Interviewer: The target is the protein BolA from Pseudomonadota: MNRGPIENKIINSLINSMNVSSLKVLNESFMHNVPKDSESHFKIVIVSNDFKNLSLIQRHKLVYKSLNNIMNNIHALSIQSFSDDEFALNPIILDSPECANKK

The starting binder is a nanobody, numbered sequentially along its chain: QVQLVESGGGLVQAGGSLRLSCAASGFTGIIHAMHWYRQAPGKEREWVAAIYARGGSTHYADSVKGRFTISRDNAKNTVYLQMNSLKPEDTAVYYCNVTYLSPPVGLENYWGQGTQVTVSS

A model of the two together, with the target as the first chain:
Amino acid sequence: MNRGPIENKIINSLINSMNVSSLKVLNESFMHNVPKDSESHFKIVIVSNDFKNLSLIQRHKLVYKSLNNIMNNIHALSIQSFSDDEFALNPIILDSPECANKK
Amino acid sequence: QVQLVESGGGLVQAGGSLRLSCAASGFTGIIHAMHWYRQAPGKEREWVAAIYARGGSTHYADSVKGRFTISRDNAKNTVYLQMNSLKPEDTAVYYCNVTYLSPPVGLENYWGQGTQVTVSS
């Protein structure tokens, strides 16, 4: 499946600015009444040791800082974050549709 | 074809040392990070250590700090785990994991099959 240019920018921005251990970027634009091939709504699931000892708010700020140059191109961004030790305890979260809850 | 092959496991007495290796082959893109995980029978998987391409930074779980050292040889695409002052609690299967930017798929993680480390008292 070909990625659009915004999805590619998200991936590259995160891996160039953070110590990323695992990353999933989901274009969820199709769940909204938008044109085909839109890249307006994203969910990211990100694992990074940079999140260790950070609160949820601090983790979101770090991700938004890393994506600063492209946030104007994104209408909605959902973030699910883990440190590496948290990820080891919850590996099924990345593979489960329930963890990617639409609502 | 992407492959990760762990080696260096075995039986060792408490206080001893082992060096694990994980050789990565078939990667044509950027290996962004390399990791070690371990899992003892009946327990959940535990992250052990990571080394990142960005600045060569290394990170360790608290349970192994000061005893284990992760390193990599970029020319061989190989990551090492030097394990010193081993304890029976370190007994586990050790797994290599690689974070890899794979055109056209994107950022992926690959797992090795594991190597057994057994520390006797």

How does it sit?

Designer: All the structures and binding changes here are computed predictions, not measurements. The nanobody covers the end of a target helix, the following loop and a strand, roughly I15 to L23. In CDR1, H32 hydrogen-bonds to the target's V20 backbone. In CDR2, Y52 bonds to target S21 and N49, and R54 to N19 and the N16 backbone. In CDR3, T99 and N109 bond to the target's S21 backbone, while L107 rests against its I15 and L23. Framework residues Y37, E44 and W47 meet a helix spanning target D84 to L89.

Interviewer: What does Y52H+R54Y do?

Designer: The mutant scores far below the starting design, with no reliable placement on the target. Both original CDR2 side chains made hydrogen bonds around target N19 and S21, but the pair leaves their individual importance unresolved.

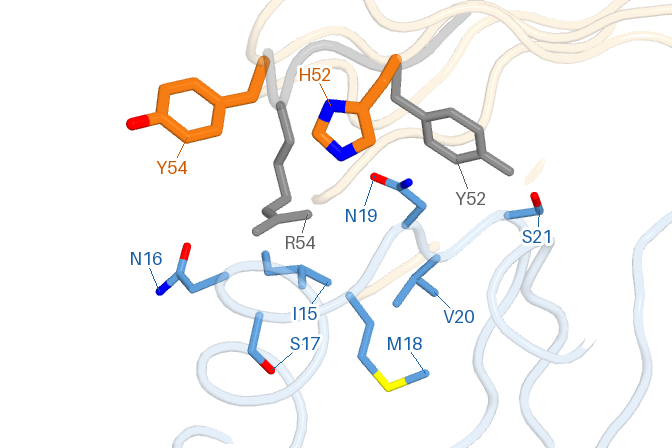
Y52H+R54Y laid onto the earlier pose near target N19 and S21, with old side chains gray, new ones orange and target residues blue. Dashes in these pictures mark polar contacts in a single prediction; a bond that most other predictions lack is treated as absent in the text.

Interviewer: And R54S+L107Y?

Designer: It is predicted to bind far worse, and its position is uncertain. Serine lacks arginine's reach toward target N19, and tyrosine may crowd target I15 and L23. Either could be responsible.

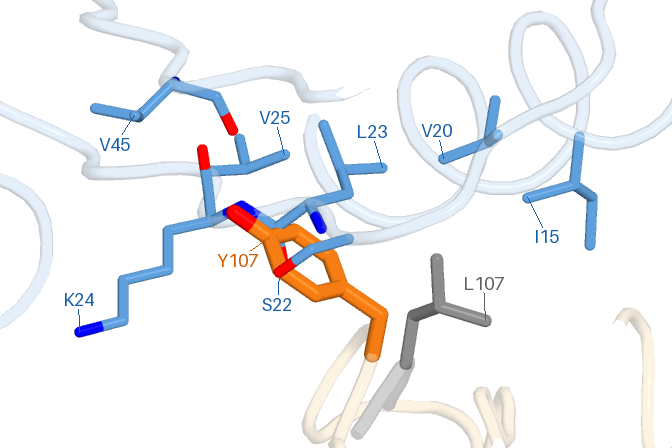
L107Y laid onto the earlier pose near target I15 and L23.

Interviewer: What about H32N+P104T?

Designer: This scores above the start and becomes the running best. N32 keeps the bond to the target's V20 backbone but gives up histidine's packing against I15 and V20. Position 104 grazes target R3 before and after. Elsewhere, the binder's W47 and R54 lose bonds to target D84 and N19, respectively, so the contacts don't explain the gain.

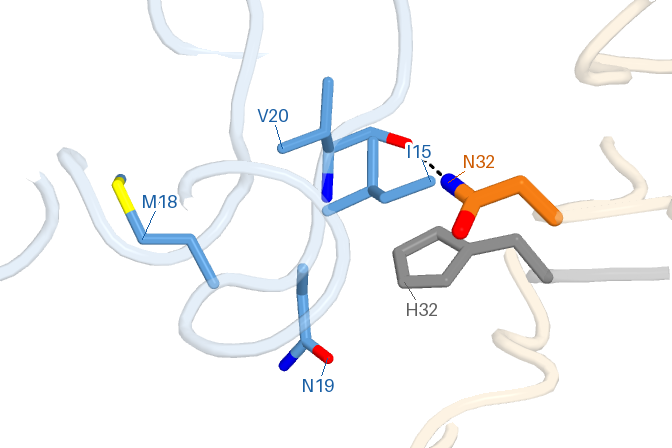
H32N beside target I15 and V20.

Interviewer: How does N109Y fare?

Designer: It is predicted to be strongly deleterious, with no dependable binding arrangement. The CDR3 asparagine bonded to target S22 and the S21 backbone, and a long aromatic side chain probably cannot reproduce that close fit to the strand.

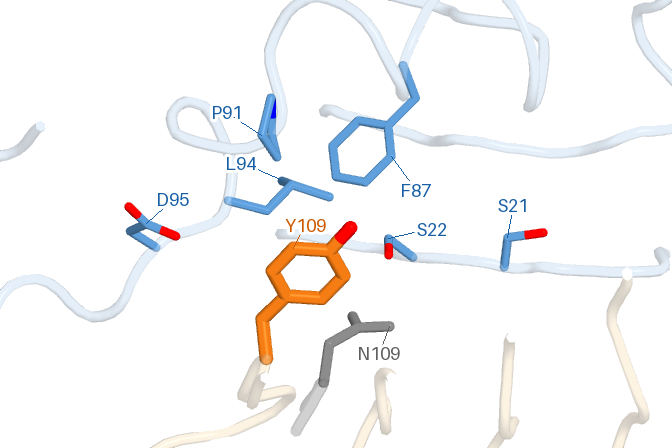
N109Y beside target S21 and S22.

Interviewer: What happens with G55N?

Designer: The mutant is predicted to bind better, so it is the new running best. This CDR2 glycine had no consistent partner, whereas asparagine hydrogen-bonds to target N19. Neighbouring R54 also regains its N19 bond and trades a backbone bond at target N16 for one at M18. Amides both donate and accept hydrogen bonds, which plausibly suits this polar loop.

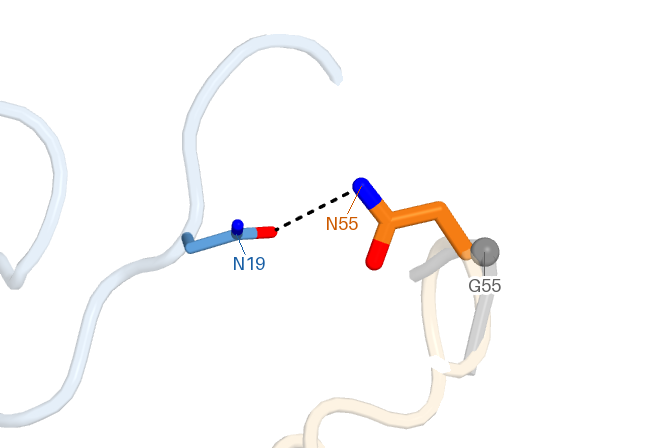
G55N beside target N19.

Interviewer: And A33S+T99A?

Designer: It scores above the running best, and both replacements are carried forward. In CDR1, S33 brushes target V20, as alanine did, and now S21 too. A99 only skims target S21, losing threonine's packing and backbone bond. That bond is evidently dispensable here, though neither replacement can be credited alone.

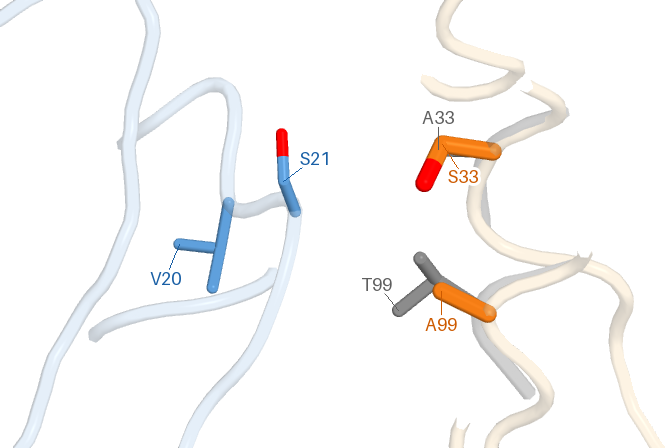
A33S+T99A beside target V20 and S21.

Interviewer: What does S33K do?

Designer: Predicted binding is far worse, and the complex cannot be modelled with confidence. Serine sat close to target V20 and S21, where there may be no room for a long, charged lysine.

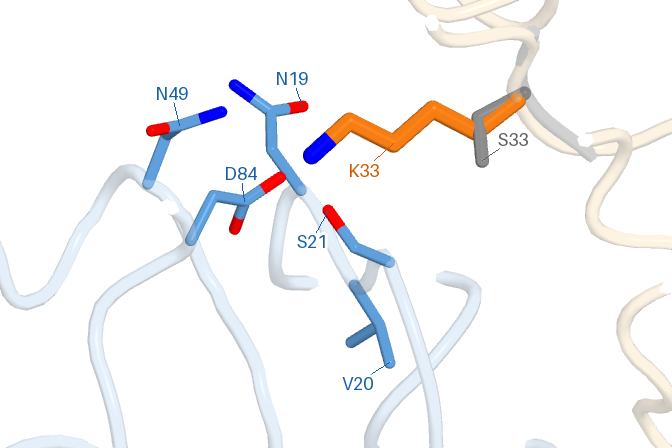
S33K laid onto the earlier pose near target V20 and S21.

Interviewer: How about G106T?

Designer: It is predicted to be neutral, so glycine stays. Glycine lightly touched target R3 and I11. Threonine bonds to R3, and the binder's V105 gains packing against target N8 and I11, yet these additions at the CDR3 tip bring no clear benefit.

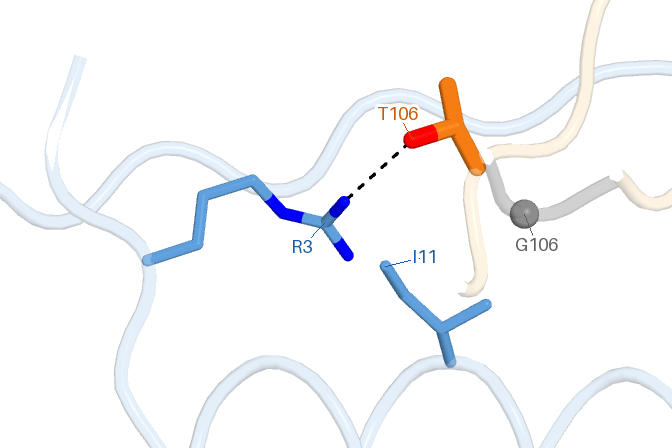
G106T beside target R3 and I11.

Interviewer: And S33Q?

Designer: This scores far below the running best, without a trustworthy pose. Glutamine is uncharged but, like lysine, much longer than serine or alanine. That suggests size is the problem beside target V20 and S21.

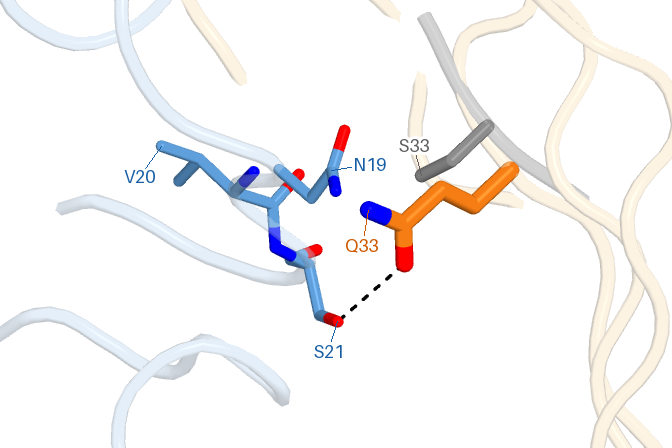
S33Q beside target N19, V20 and S21.

Interviewer: What comes of T104W?

Designer: The mutant scores about level, and T104 remains. Threonine only grazed target R3, and even tryptophan merely brushes M1 and R3. This CDR3 position seems to lie at the rim of the interface.

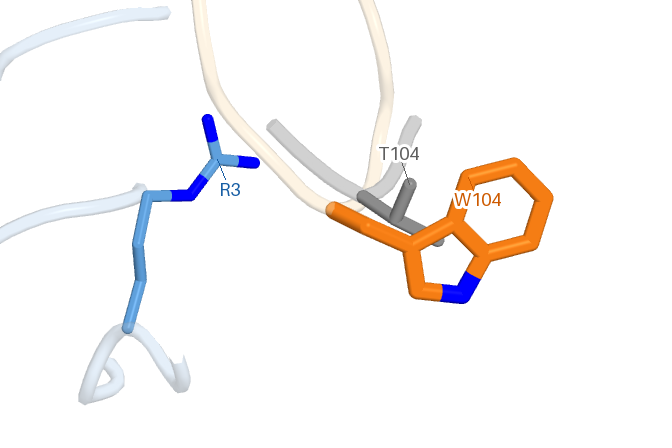
T104W beside target R3.

Interviewer: What about L101F+T104M?

Designer: Predicted binding is essentially unchanged, and neither replacement is kept. In CDR3, L101 lay against target I15, and phenylalanine extends that contact to I11. M104 stays at the fringe of target R3. The hydrophobic patch appears to accept a larger ring without rewarding it.

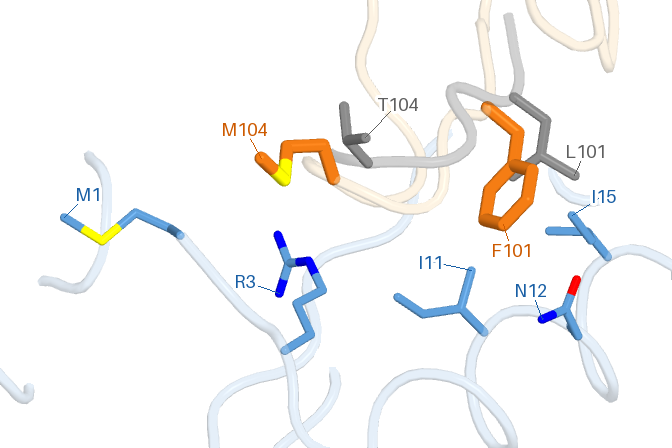
L101F+T104M near target R3, I11 and I15.

Interviewer: And V105I?

Designer: This is predicted to be neutral, so valine is retained. Both residues bond to target R3 through their own backbone, which may explain why the side chain matters little. The binder's R54 also picks up a bond to the target's N16 backbone.

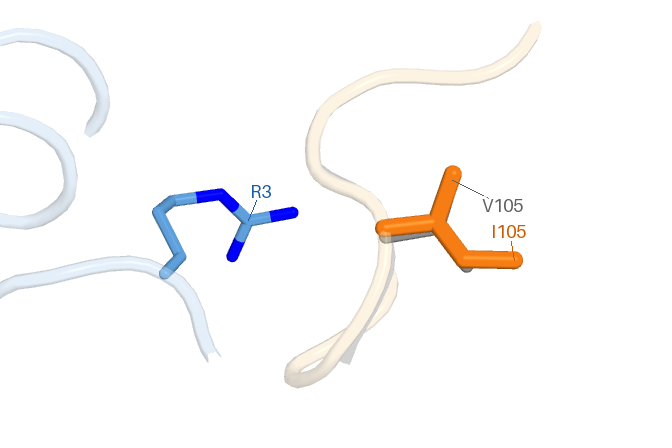
V105I beside target R3.

Interviewer: How does L107P do?

Designer: It is predicted to bind far worse. Leucine nestled against target I15, S22 and L23, while proline keeps L23 and meets I11 but loses the others. New bonds elsewhere, including from binder W47 and Y52 to target D84, don't compensate. Proline probably fills the patch poorly and may distort CDR3.

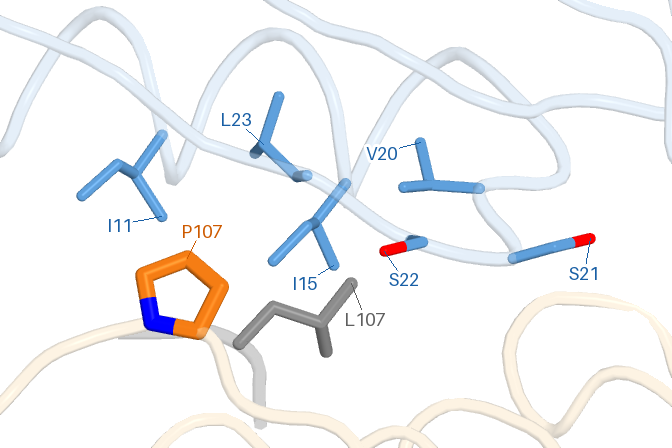
L107P among target I11, I15, S22 and L23.

Interviewer: What about Y52H alone?

Designer: It scores below the running best. Histidine still lies against target N19 and V20, but loses tyrosine's bonds to S21 and N49 and its packing against N49. The shorter side chain presumably cannot span that gap, and a bond from binder W47 to target D84 does not make up for it.

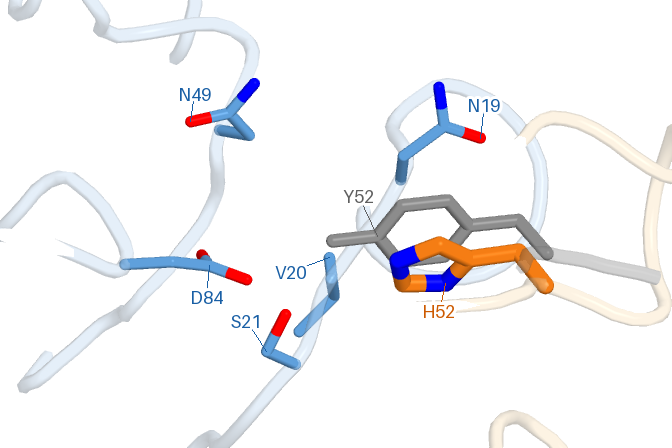
Y52H among target N19, V20, S21 and N49.

Interviewer: And R54P?

Designer: The replacement is predicted to be strongly deleterious. Arginine lay along target S17 and M18, bonding to their backbones and to N19, whereas proline makes no lasting contact. The binder's Y52 also swaps its bond to target N49 for one to D84. Arginine's positive tip likely suits the exposed carbonyls where the helix ends.

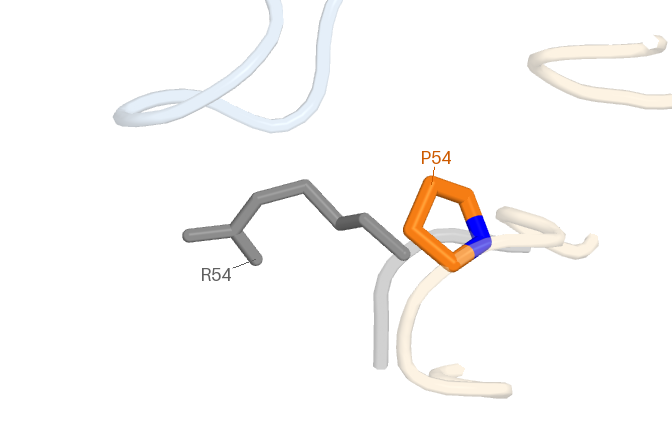
R54P with the old binder laid onto the new pose, and no target residue close enough to draw.

Interviewer: What does R54L+L101V do?

Designer: It scores far below the running best, and the nanobody shifts on the target. L54 touches target N16 and M18 but makes none of arginine's hydrogen bonds. The shorter V101 hardly reaches target I15, which leucine rested against. Both losses may contribute.

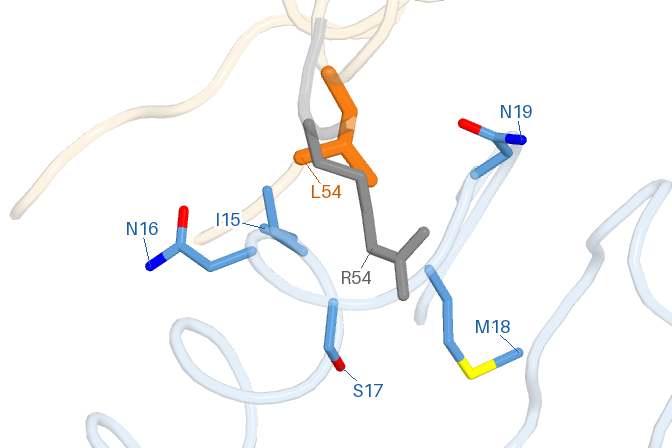
R54L beside target N16, M18 and N19.

Interviewer: And R54Y+V105I?

Designer: Predicted binding is much worse, and no convincing complex emerges. V105I alone was neutral, which points to R54Y. Tyrosine probably cannot replace arginine's network with target S17, M18 and N19.

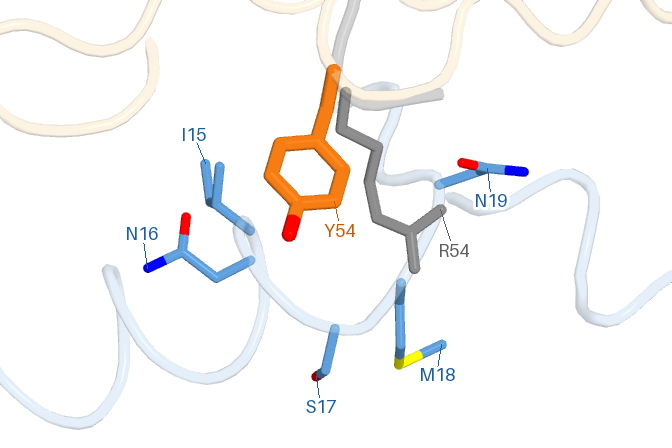
R54Y laid onto the earlier pose near target S17, M18 and N19.

Interviewer: How about Y52R?

Designer: The mutant is predicted to bind far worse, with its placement unresolved. Arginine has length and hydrogen-bond donors, but is charged and flexible. The site among target N19, V20, S21 and N49 seems to prefer tyrosine's rigid ring and terminal hydroxyl.

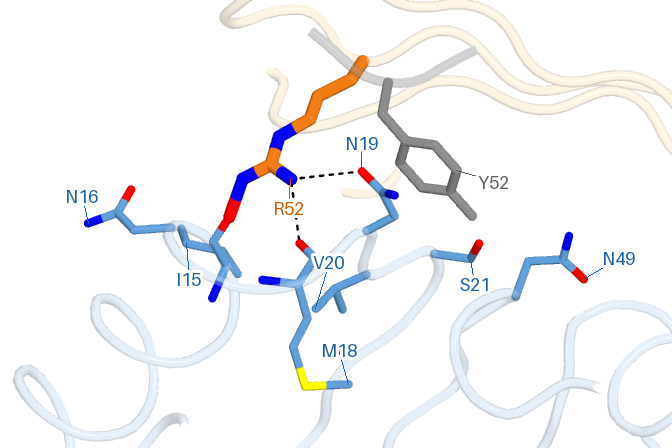
Y52R among target N19, V20, S21 and N49.

Interviewer: And G106K?

Designer: It scores about the same, so the running best stands. Lysine loses glycine's faint contact with target R3 and I11 and finds no stable partner, while binder V105 again settles against target N8 and I11. As with threonine, the position looks tolerant.

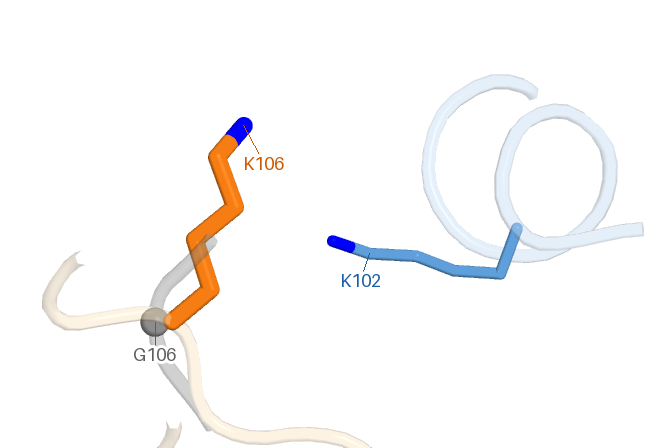
G106K near target K102, with the old binder laid onto the new pose.

Interviewer: Which design is best overall?

Designer: H32N+A33S+G55N+T99A+P104T, which is predicted to bind far better than the start and has a confidently modelled interface. Its sequence is: QVQLVESGGGLVQAGGSLRLSCAASGFTGIINSMHWYRQAPGKEREWVAAIYARNGSTHYADSVKGRFTISRDNAKNTVYLQMNSLKPEDTAVYYCNVAYLSPTVGLENYWGQGTQVTVSS

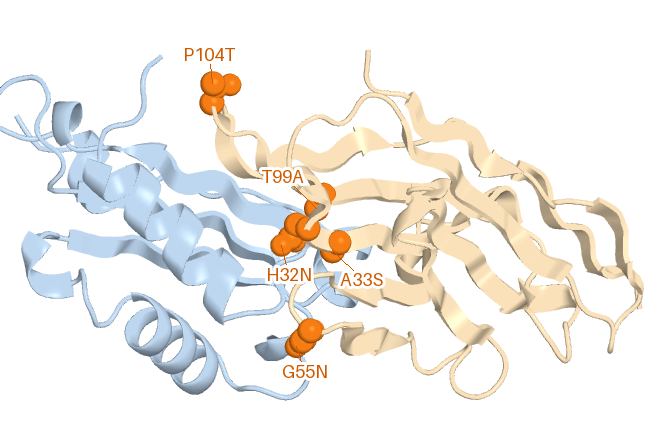
The final complex, with the target pale blue, the binder pale orange and side chains that differ from the start as orange spheres.

Interviewer: What does this target want from a binder?

Designer: The predictions favor a polar grip on the target's S17 to S22 stretch, with hydrophobic packing beside it. In CDR2, that means tyrosine at 52 to bridge target S21 and N49, arginine at 54 for the backbone at the helix end, and asparagine at 55 for N19. In CDR3, they favor asparagine at 109 against the target strand, leucine at 107 against I15 and L23, and leucine or phenylalanine at 101 against I15.

The binder's N32, S33 and A99 fit the best design, though each arrived in a pair, and its framework contacts through Y37 and W47 go untested. The predictions argue against long side chains at 33, proline at 107, tyrosine at 109, and giving up Y52 or R54. Positions 104 to 106 tolerate varied replacements, but extra contacts there bring no clear predicted gain.